# Substitutions in a minibinder against a Bacteroidota PIN domain nuclease

The target was the PIN domain nuclease of a Bacteroidota toxin-antitoxin system.

Target sequence: MNLLLDTHIIIWFITNDDKLSKKIKDLIEDSKNKCFVSIASYWELSIKYTLGRLNLNSTIEEIFSIIEKSGFDILPITLNHIIQLSKLEHSHNDPFDRLMISQSIIEKLYMVSNDNYFPAYKIQLINK

Starting binder: NEVVERFLRQLPEIRTRDARNRFMRILYSAKQRRITAADERARELIRRRGGEGEEEGIRRELEREKARIRAIFDELAALAERALEEAEAEQ

The predicted pose of the binder on its target:
Amino acid sequence: MNLLLDTHIIIWFITNDDKLSKKIKDLIEDSKNKCFVSIASYWELSIKYTLGRLNLNSTIEEIFSIIEKSGFDILPITLNHIIQLSKLEHSHNDPFDRLMISQSIIEKLYMVSNDNYFPAYKIQLINK
Amino acid sequence: NEVVERFLRQLPEIRTRDARNRFMRILYSAKQRRITAADERARELIRRRGGEGEEEGIRRELEREKARIRAIFDELAALAERALEEAEAEQ
Repeated sequence: MNLLLDTHIIIWFITNDDKLSKKIKDLIEDSKNKCFVSIASYWELSIKYTLGRLNLNSTIEEIFSIIEKSGFDILPITLNHIIQLSKLEHSHNDPFDRLMISQSIIEKLYMVSNDNYFPAYKIQLINK
Repeated sequence: NEVVERFLRQLPEIRTRDARNRFMRILYSAKQRRITAADERARELIRRRGGEGEEEGIRRELEREKARIRAIFDELAALAERALEEAEAEQ
């Protein structure tokens, strides 16, 4: 499977957080799967870091280096991803979530997230 | 040790970027599990024997152990990067 990990899933994986279920951890560690991280997640992390809402003992550069070295592929934003945003049937407040949903649709990825809004979208969702 | 030997045996299988990425996800997860286990052992030791002076000593030893864990896993990660570079150069 080709997986797209949301920002919380990435942070929980690199910090070994108990909020990450065994099911999802096993999927990320499965050698048959390819794992993507959106460049939008890096942007979201930068914002949270600047606002003092990212409770890690590391600088933002260290966090980005850890994510890069953890064996994930960066998924860039394309014009087609942005066009897809205008076609989403539902609207919720998180622009990063909406962009990642659009990317999962265009790139035909399995979206990995525990977010309560994601089930409302017609996507391939892996959660809890 | 046995964990290190397991990863060393996997290095010849790193022939593509995808293989390197799979190796790195497993390696990083194993590193974080060992860091978490060290934290848990230190917390238990503080709970059982903690006086103010003893707690400081336990935390200092915890940080030394974590540094040793990071150094080992960073070296394995560097070997994986070299394995990929060598495999790409052979093409």

All structures and binding effects here were computed, and confirming them would take experiments.

## p.Asn21His/p.Arg25Ala/p.Arg33Asn

The mutant p.Asn21His/p.Arg25Ala/p.Arg33Asn was predicted to strongly disfavor binding relative to the starting binder, the first reference. All three positions lay on binder helix 2. Asn21 had hydrogen-bonded to target Asp73, Arg25 had bonded extensively to the target backbone, and Arg33 had formed a salt bridge with target Glu29. The mutant could not be placed reliably, and no single substitution could be blamed.

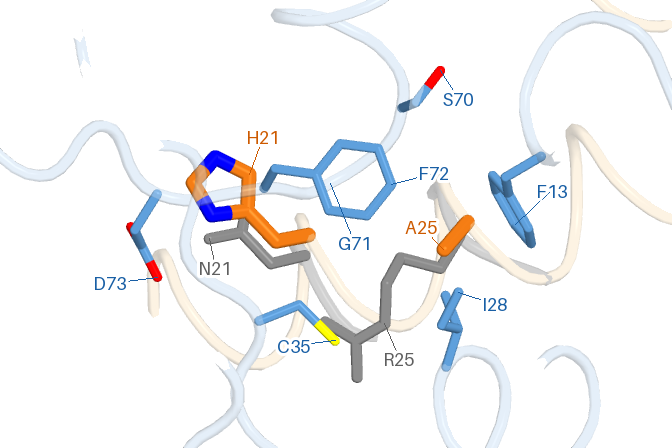
p.Arg25Ala and p.Asn21His are overlaid on the reference pose near target Ile28, Phe72 and Asp73, with old side chains gray, new ones orange and target residues blue. Each close-up shows one of several predicted models, with close polar atoms joined by dashes; the text follows the consensus of the predictions, so the two can differ.

## p.Arg25Asn

With p.Arg25Asn alone, the binder was expected to bind far less strongly. Its Arg25 had lain against target Ile28, Cys35, Gly71 and Phe72 while hydrogen-bonding to the backbone of Ile28, Asp30, Asn33 and Gly71. Asparagine can also donate hydrogen bonds, but was probably too short to span this site. No dependable binding mode emerged.

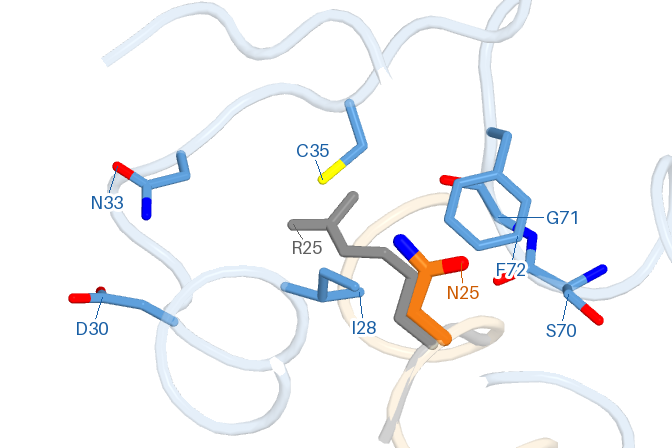
p.Arg25Asn is overlaid on the reference pose among target Ile28, Asp30, Asn33 and Gly71.

## p.Arg17Phe/p.Asp18Gln/p.Arg22Lys

For p.Arg17Phe/p.Asp18Gln/p.Arg22Lys, the computed consequence was a large loss in complex formation. Near the start of helix 2, binder Arg17 and Asp18 had formed salt bridges with target Asp73 and Lys34, respectively, and binder Arg22 had bonded to the backbone of target Ser31. Removing both bridging charges may have mattered, but the mutant's placement was too uncertain to tell.

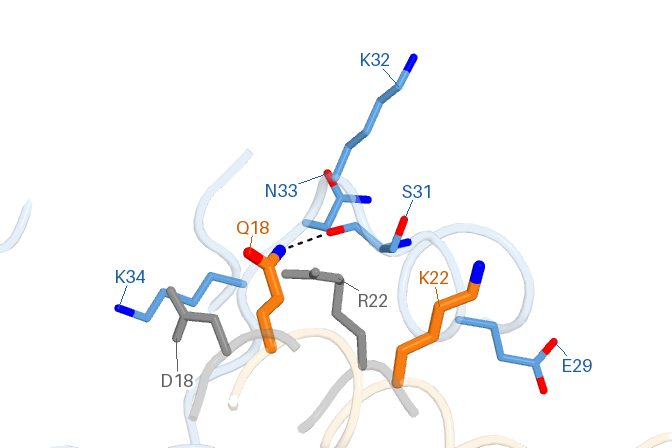
p.Arg22Lys and p.Asp18Gln are shown near target Glu29, Ser31 and Lys34.

## p.Gln32Leu

Variant p.Gln32Leu showed a loss of predicted affinity. Binder Gln32, further along helix 2, had hydrogen-bonded to the backbone of target Ile14. Leucine's side chain cannot make that bond and apparently offered too little in exchange, leaving the binder without a well-defined position on the target.

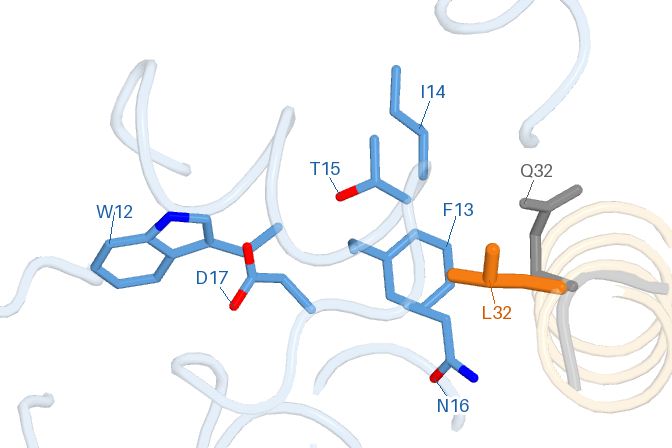
p.Gln32Leu is overlaid on the reference pose beside target Ile14, Thr15 and Asn16.

## p.Gln32Phe

At the same position, p.Gln32Phe was predicted to favor binding, and it became the reference. The hydrogen bond again went, but the ring rested against target Thr15 and Ile66. A broad aromatic face presumably filled this spot better than leucine.

The binder also shifted. Its Asn21 lost the bond to target Asp73, its Arg22 switched from the backbone of target Ser31 to that of Glu29, and its Met24 met target Ser70.

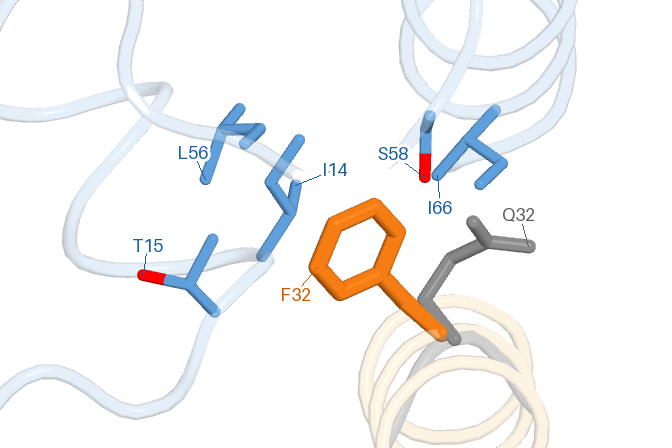
p.Gln32Phe is shown near target Ile14, Thr15 and Ile66, with the old binder overlaid on the new pose.

## p.Met24Phe/p.Tyr28Gly/p.Arg43Trp

Editing the reference by p.Met24Phe/p.Tyr28Gly/p.Arg43Trp was expected to weaken binding greatly. Binder Met24 had touched target Ser70, binder Tyr28 had covered target Lys69 and Ser70, and binder Arg43 had leaned on target Asn57. Glycine removes a packing surface and tends to destabilize helices, but the two new rings could also have contributed. The model found no convincing arrangement.

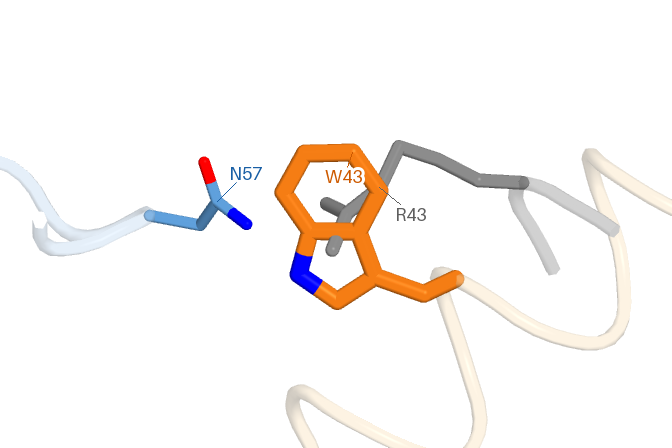
p.Arg43Trp is overlaid on the reference pose next to target Asn57.

## p.Arg25Ile

The computed effect of p.Arg25Ile on complex formation was a large loss. In the shifted pose, binder Arg25 had contacted target Phe13, Ile28, Cys35, Gly71 and Phe72 and bonded to the Ile28 backbone. Isoleucine gave no reliable complex. Taken with asparagine, this suggested that the site needed arginine's reach and hydrogen-bonding tip together.

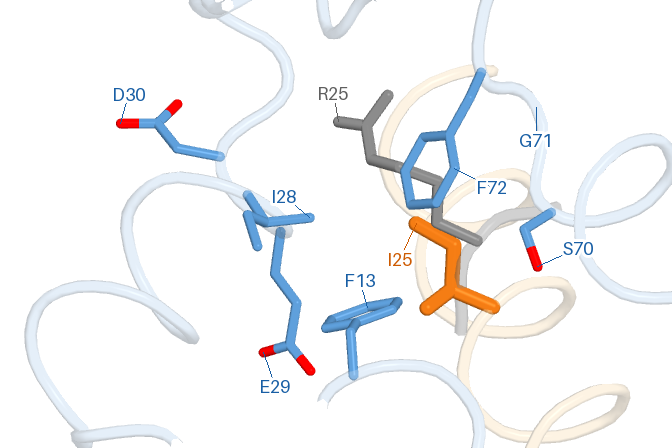
p.Arg25Ile is shown among target Phe13, Ile28, Gly71 and Phe72.

## p.Ser29Ala

Variant p.Ser29Ala brought a large gain in predicted affinity and became the reference. Binder Ser29 had hydrogen-bonded to target Asn16 and the backbone of Phe13 and Ile14. Alanine gave up those bonds and simply nestled against Phe13 and Ile14.

Nearby, binder Tyr28 reached target Ile66, binder Phe32 reached target Ile14, and binder Arg25 bonded to the backbone of target Asp30. A small, nonpolar, helix-favoring residue probably let the whole helix seat better.

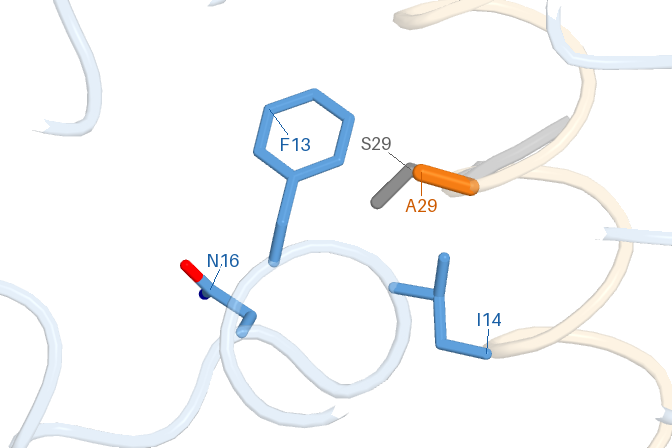
p.Ser29Ala is shown beside target Phe13, Ile14 and Asn16.

## p.Phe32Ile

Within the binding helix, p.Phe32Ile was predicted to strongly disfavor binding. Binder Phe32 had by now settled among target Ile14, Thr15, Ser58, Ile63 and Ile66, whereas isoleucine lay against Asn16 instead. The binder moved, regaining bonds to target Asp73 but losing its Arg22 and Met24 contacts with target Glu29 and Ser70. The ring seemed to have held the helix in place.

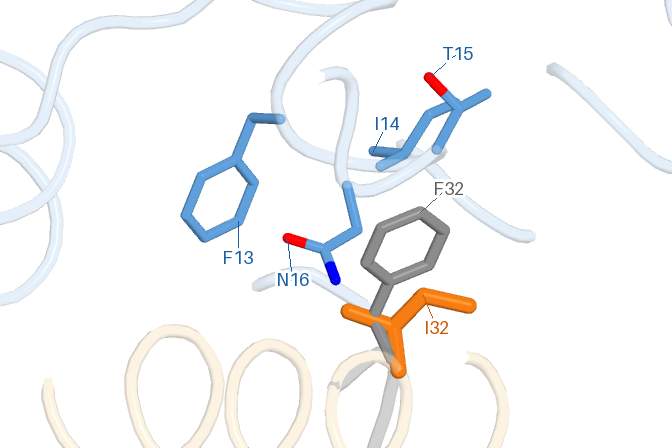
p.Phe32Ile is shown near target Ile14, Thr15 and Asn16, with the old binder overlaid on the new pose.

## p.Thr36Val

Carrying p.Thr36Val, the binder was expected to bind about as strongly as the reference, which was retained. Binder Thr36 had only grazed target Ser58, and the similarly shaped valine only brushed Leu56 and Asn57 in the same loop. The hydroxyl apparently contributed little.

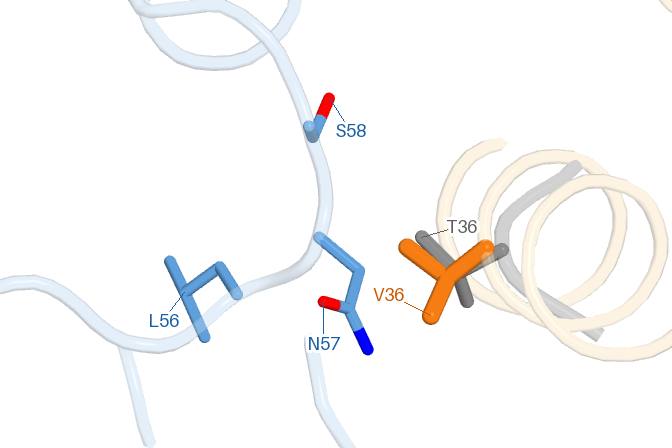
p.Thr36Val is shown beside target Leu56, Asn57 and Ser58.

## p.Asp18Arg/p.Tyr28Phe/p.Ala29Val

For p.Asp18Arg/p.Tyr28Phe/p.Ala29Val, the modelled result was a large loss in complex formation. Binder Asp18 had been peripheral, but binder Tyr28 had lain across target Ile66, Lys69 and Ser70, and binder Ala29 against target Phe13 and Ile14. Valine may have crowded that close fit, although the substitutions were not separated and the mutant's orientation remained unresolved.

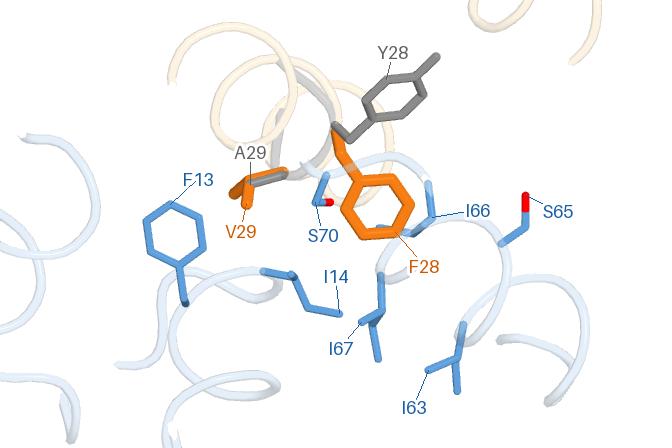
p.Tyr28Phe and p.Ala29Val are overlaid on the reference pose near target Phe13, Ile14, Ile66 and Ser70.

## p.Met24Leu

Variant p.Met24Leu roughly matched the reference in predicted affinity and was not kept. Binder Met24 had rested on target Ser70, while leucine rested on the adjacent Gly71. A hydrophobic side chain of similar size seemed to cover this loop equally well.

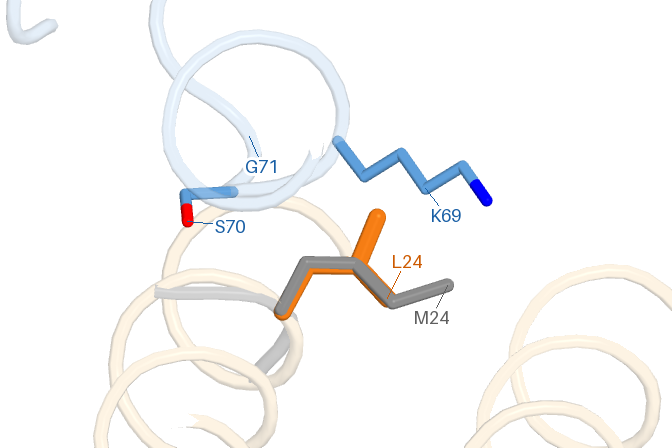
p.Met24Leu is shown beside target Lys69, Ser70 and Gly71.

## p.Phe32Val

The substitution p.Phe32Val was predicted to strongly disfavor binding. Valine kept contact with target Ile14 and Ile66 but did not reach Thr15, Ser58 or Ile63. Binder Tyr28 also lost target Ile66, and binder Arg43 lost target Asn57. Alongside leucine and isoleucine, this implied that the pocket rewarded the ring's size and shape beyond hydrophobicity alone.

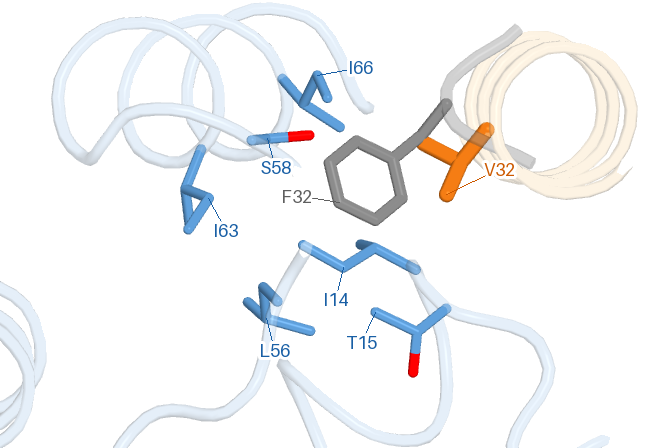
p.Phe32Val is shown among target Ile14, Thr15, Ser58, Ile63 and Ile66.

## p.Met24Ala

With p.Met24Ala, the binder was expected to bind much less strongly. Alanine still touched target Ser70, as methionine had, though binder Phe32 lost target Ile63. These changes hardly explained so large a drop. Since leucine had been tolerated, side-chain bulk may have mattered here.

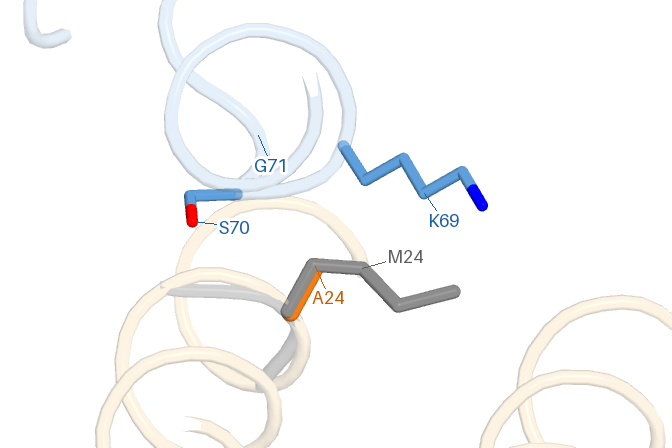
p.Met24Ala is shown beside target Lys69, Ser70 and Gly71.

## p.Arg70Leu

The computed consequence of p.Arg70Leu was a loss in complex formation. Arg70, on binder helix 3, had formed a salt bridge with target Glu62. Leucine made no lasting contact, and binder Phe32 again lost target Ile63. A positive partner for Glu62 probably helped secure this side of the interface.

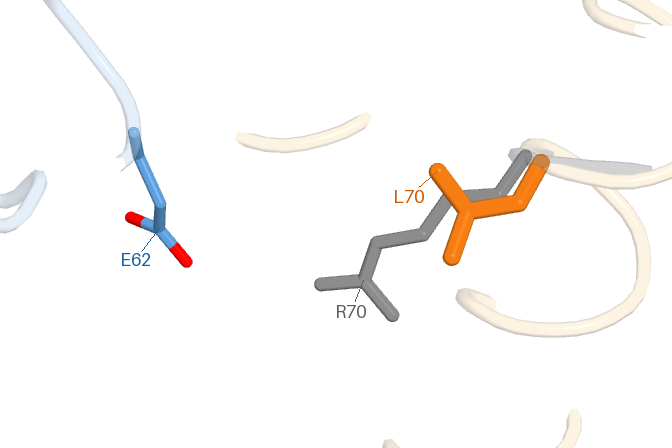
p.Arg70Leu is shown with target Glu62.

## p.Asp18Arg

Variant p.Asp18Arg left predicted affinity about level and was not adopted. Binder Asp18 had made only glancing contact with target Ser31 and Lys34. Arginine bonded to the backbone of target Lys32, and binder Arg43 bonded to target Asn57, without evident benefit. This tolerance pointed to binder positions 28 and 29 as the likelier trouble in p.Asp18Arg/p.Tyr28Phe/p.Ala29Val.

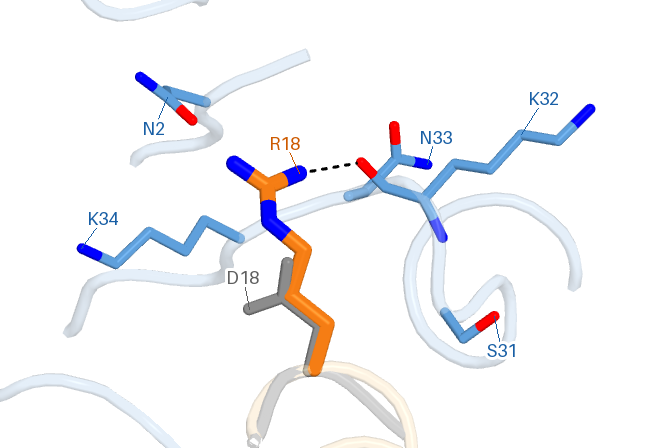
p.Asp18Arg is shown near target Ser31, Lys32 and Lys34.

## p.Lys31Ala

On helix 2, p.Lys31Ala was predicted to favor binding, and it became the reference. Binder Lys31 had skimmed target Ile66, and alanine made no consistent contact, so the benefit was probably indirect. Binder Lys66 replaced binder Arg70 as the salt-bridge partner of target Glu62, and binder Arg43 bonded to target Asn57. However, binder Asp39 now sat close to the like-charged Glu62.

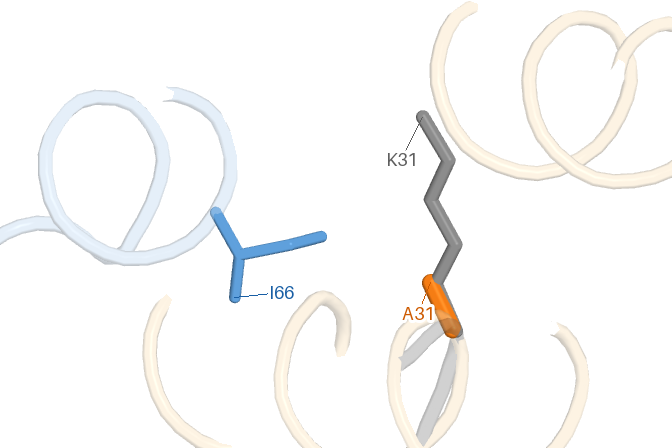
p.Lys31Ala is shown with target Ile66.

## p.Met24Ala/p.Tyr28Phe/p.Phe32Arg

Once edited by p.Met24Ala/p.Tyr28Phe/p.Phe32Arg, the binder was expected to bind far less strongly. Its Ala24 scarcely reached the target, and its Phe28 kept target Ser70 but lost Ile66 and Lys69. Binder Arg32 left the pocket around target Ile63 and Ile66 and bonded to the backbone of Phe13 and Ile14, and the pose shifted. Because p.Met24Ala alone had been costly in the previous reference, the other substitutions' shares were unclear.

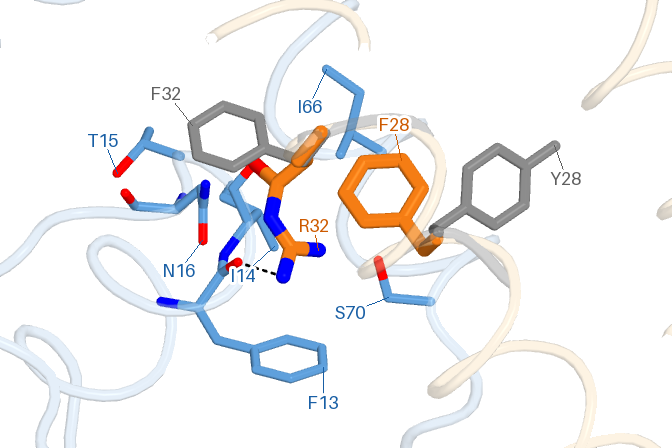
p.Phe32Arg and p.Tyr28Phe are shown near target Phe13, Ile14, Ile66 and Ser70, with the old binder overlaid on the new pose.

## p.Asp18Gly/p.Asp39Asn/p.Ile72Thr

For p.Asp18Gly/p.Asp39Asn/p.Ile72Thr, the modelled result was a gain in complex formation, and all three substitutions were kept. Binder Gly18 gave up the salt bridge that Asp18 had made with target Lys34 in the reference. Binder position 72, on helix 3, had no persistent target contact before or after.

Binder Asn39 replaced a likely repulsion from target Glu62 with a hydrogen bond, and also bonded to the backbone of target Asn57. That was a plausible source of the gain, but it was never tested alone.

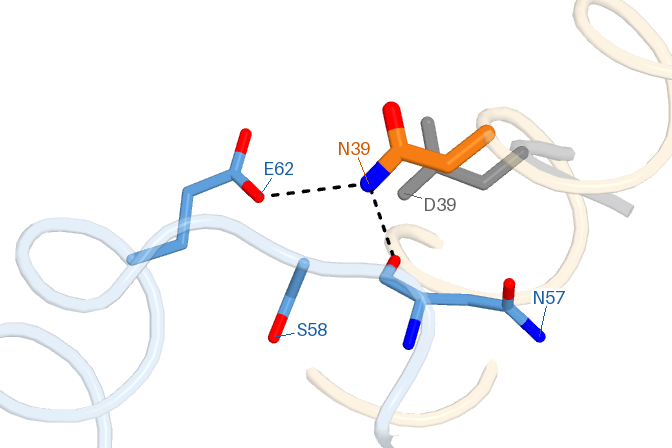
p.Asp39Asn is shown beside target Asn57, Ser58 and Glu62.

## The best design and what the target favored

The best design combined p.Asp18Gly/p.Ser29Ala/p.Lys31Ala/p.Gln32Phe/p.Asp39Asn/p.Ile72Thr. It was predicted to bind far better than the starting binder, with a confidently modelled interface.

Final binder: NEVVERFLRQLPEIRTRGARNRFMRILYAAAFRRITAANERARELIRRRGGEGEEEGIRRELEREKARIRATFDELAALAERALEEAEAEQ

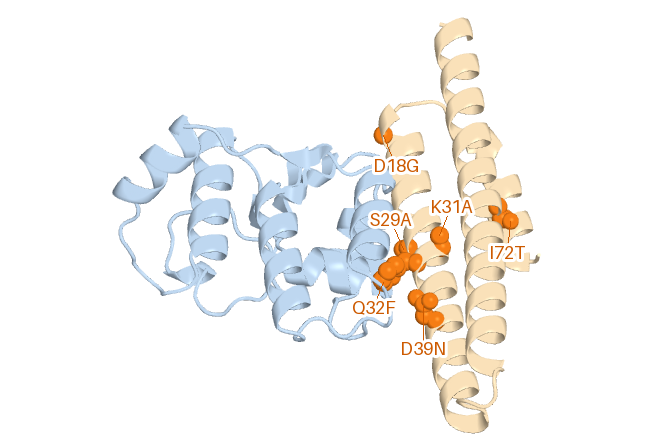
The whole final complex is shown with the target pale blue, the binder pale orange and side chains that differ from the start as orange spheres.

The predictions favored an interface carried by binder helix 2. Its Arg25 reached along target Phe13, Ile28 and Phe72 to bond with the backbone, and its Phe32 filled the pocket around target Ile14, Ile63 and Ile66. Between them, binder position 29 did best as a small alanine against target Phe13 and Ile14. Binder position 24 suited methionine or leucine, while Tyr28, never varied alone, covered target Ile66, Lys69 and Ser70.

At the edges, the predictions favored alanine over lysine at binder position 31, a positive residue from helix 3 beside target Glu62 and, more tentatively, a neutral amide at binder position 39. Binder positions 18 and 36 tolerated change. The substitutions to avoid were those that shortened binder Arg25, replaced its Phe32 with an aliphatic residue, trimmed its Met24 to alanine or left target Glu62 without a positive partner.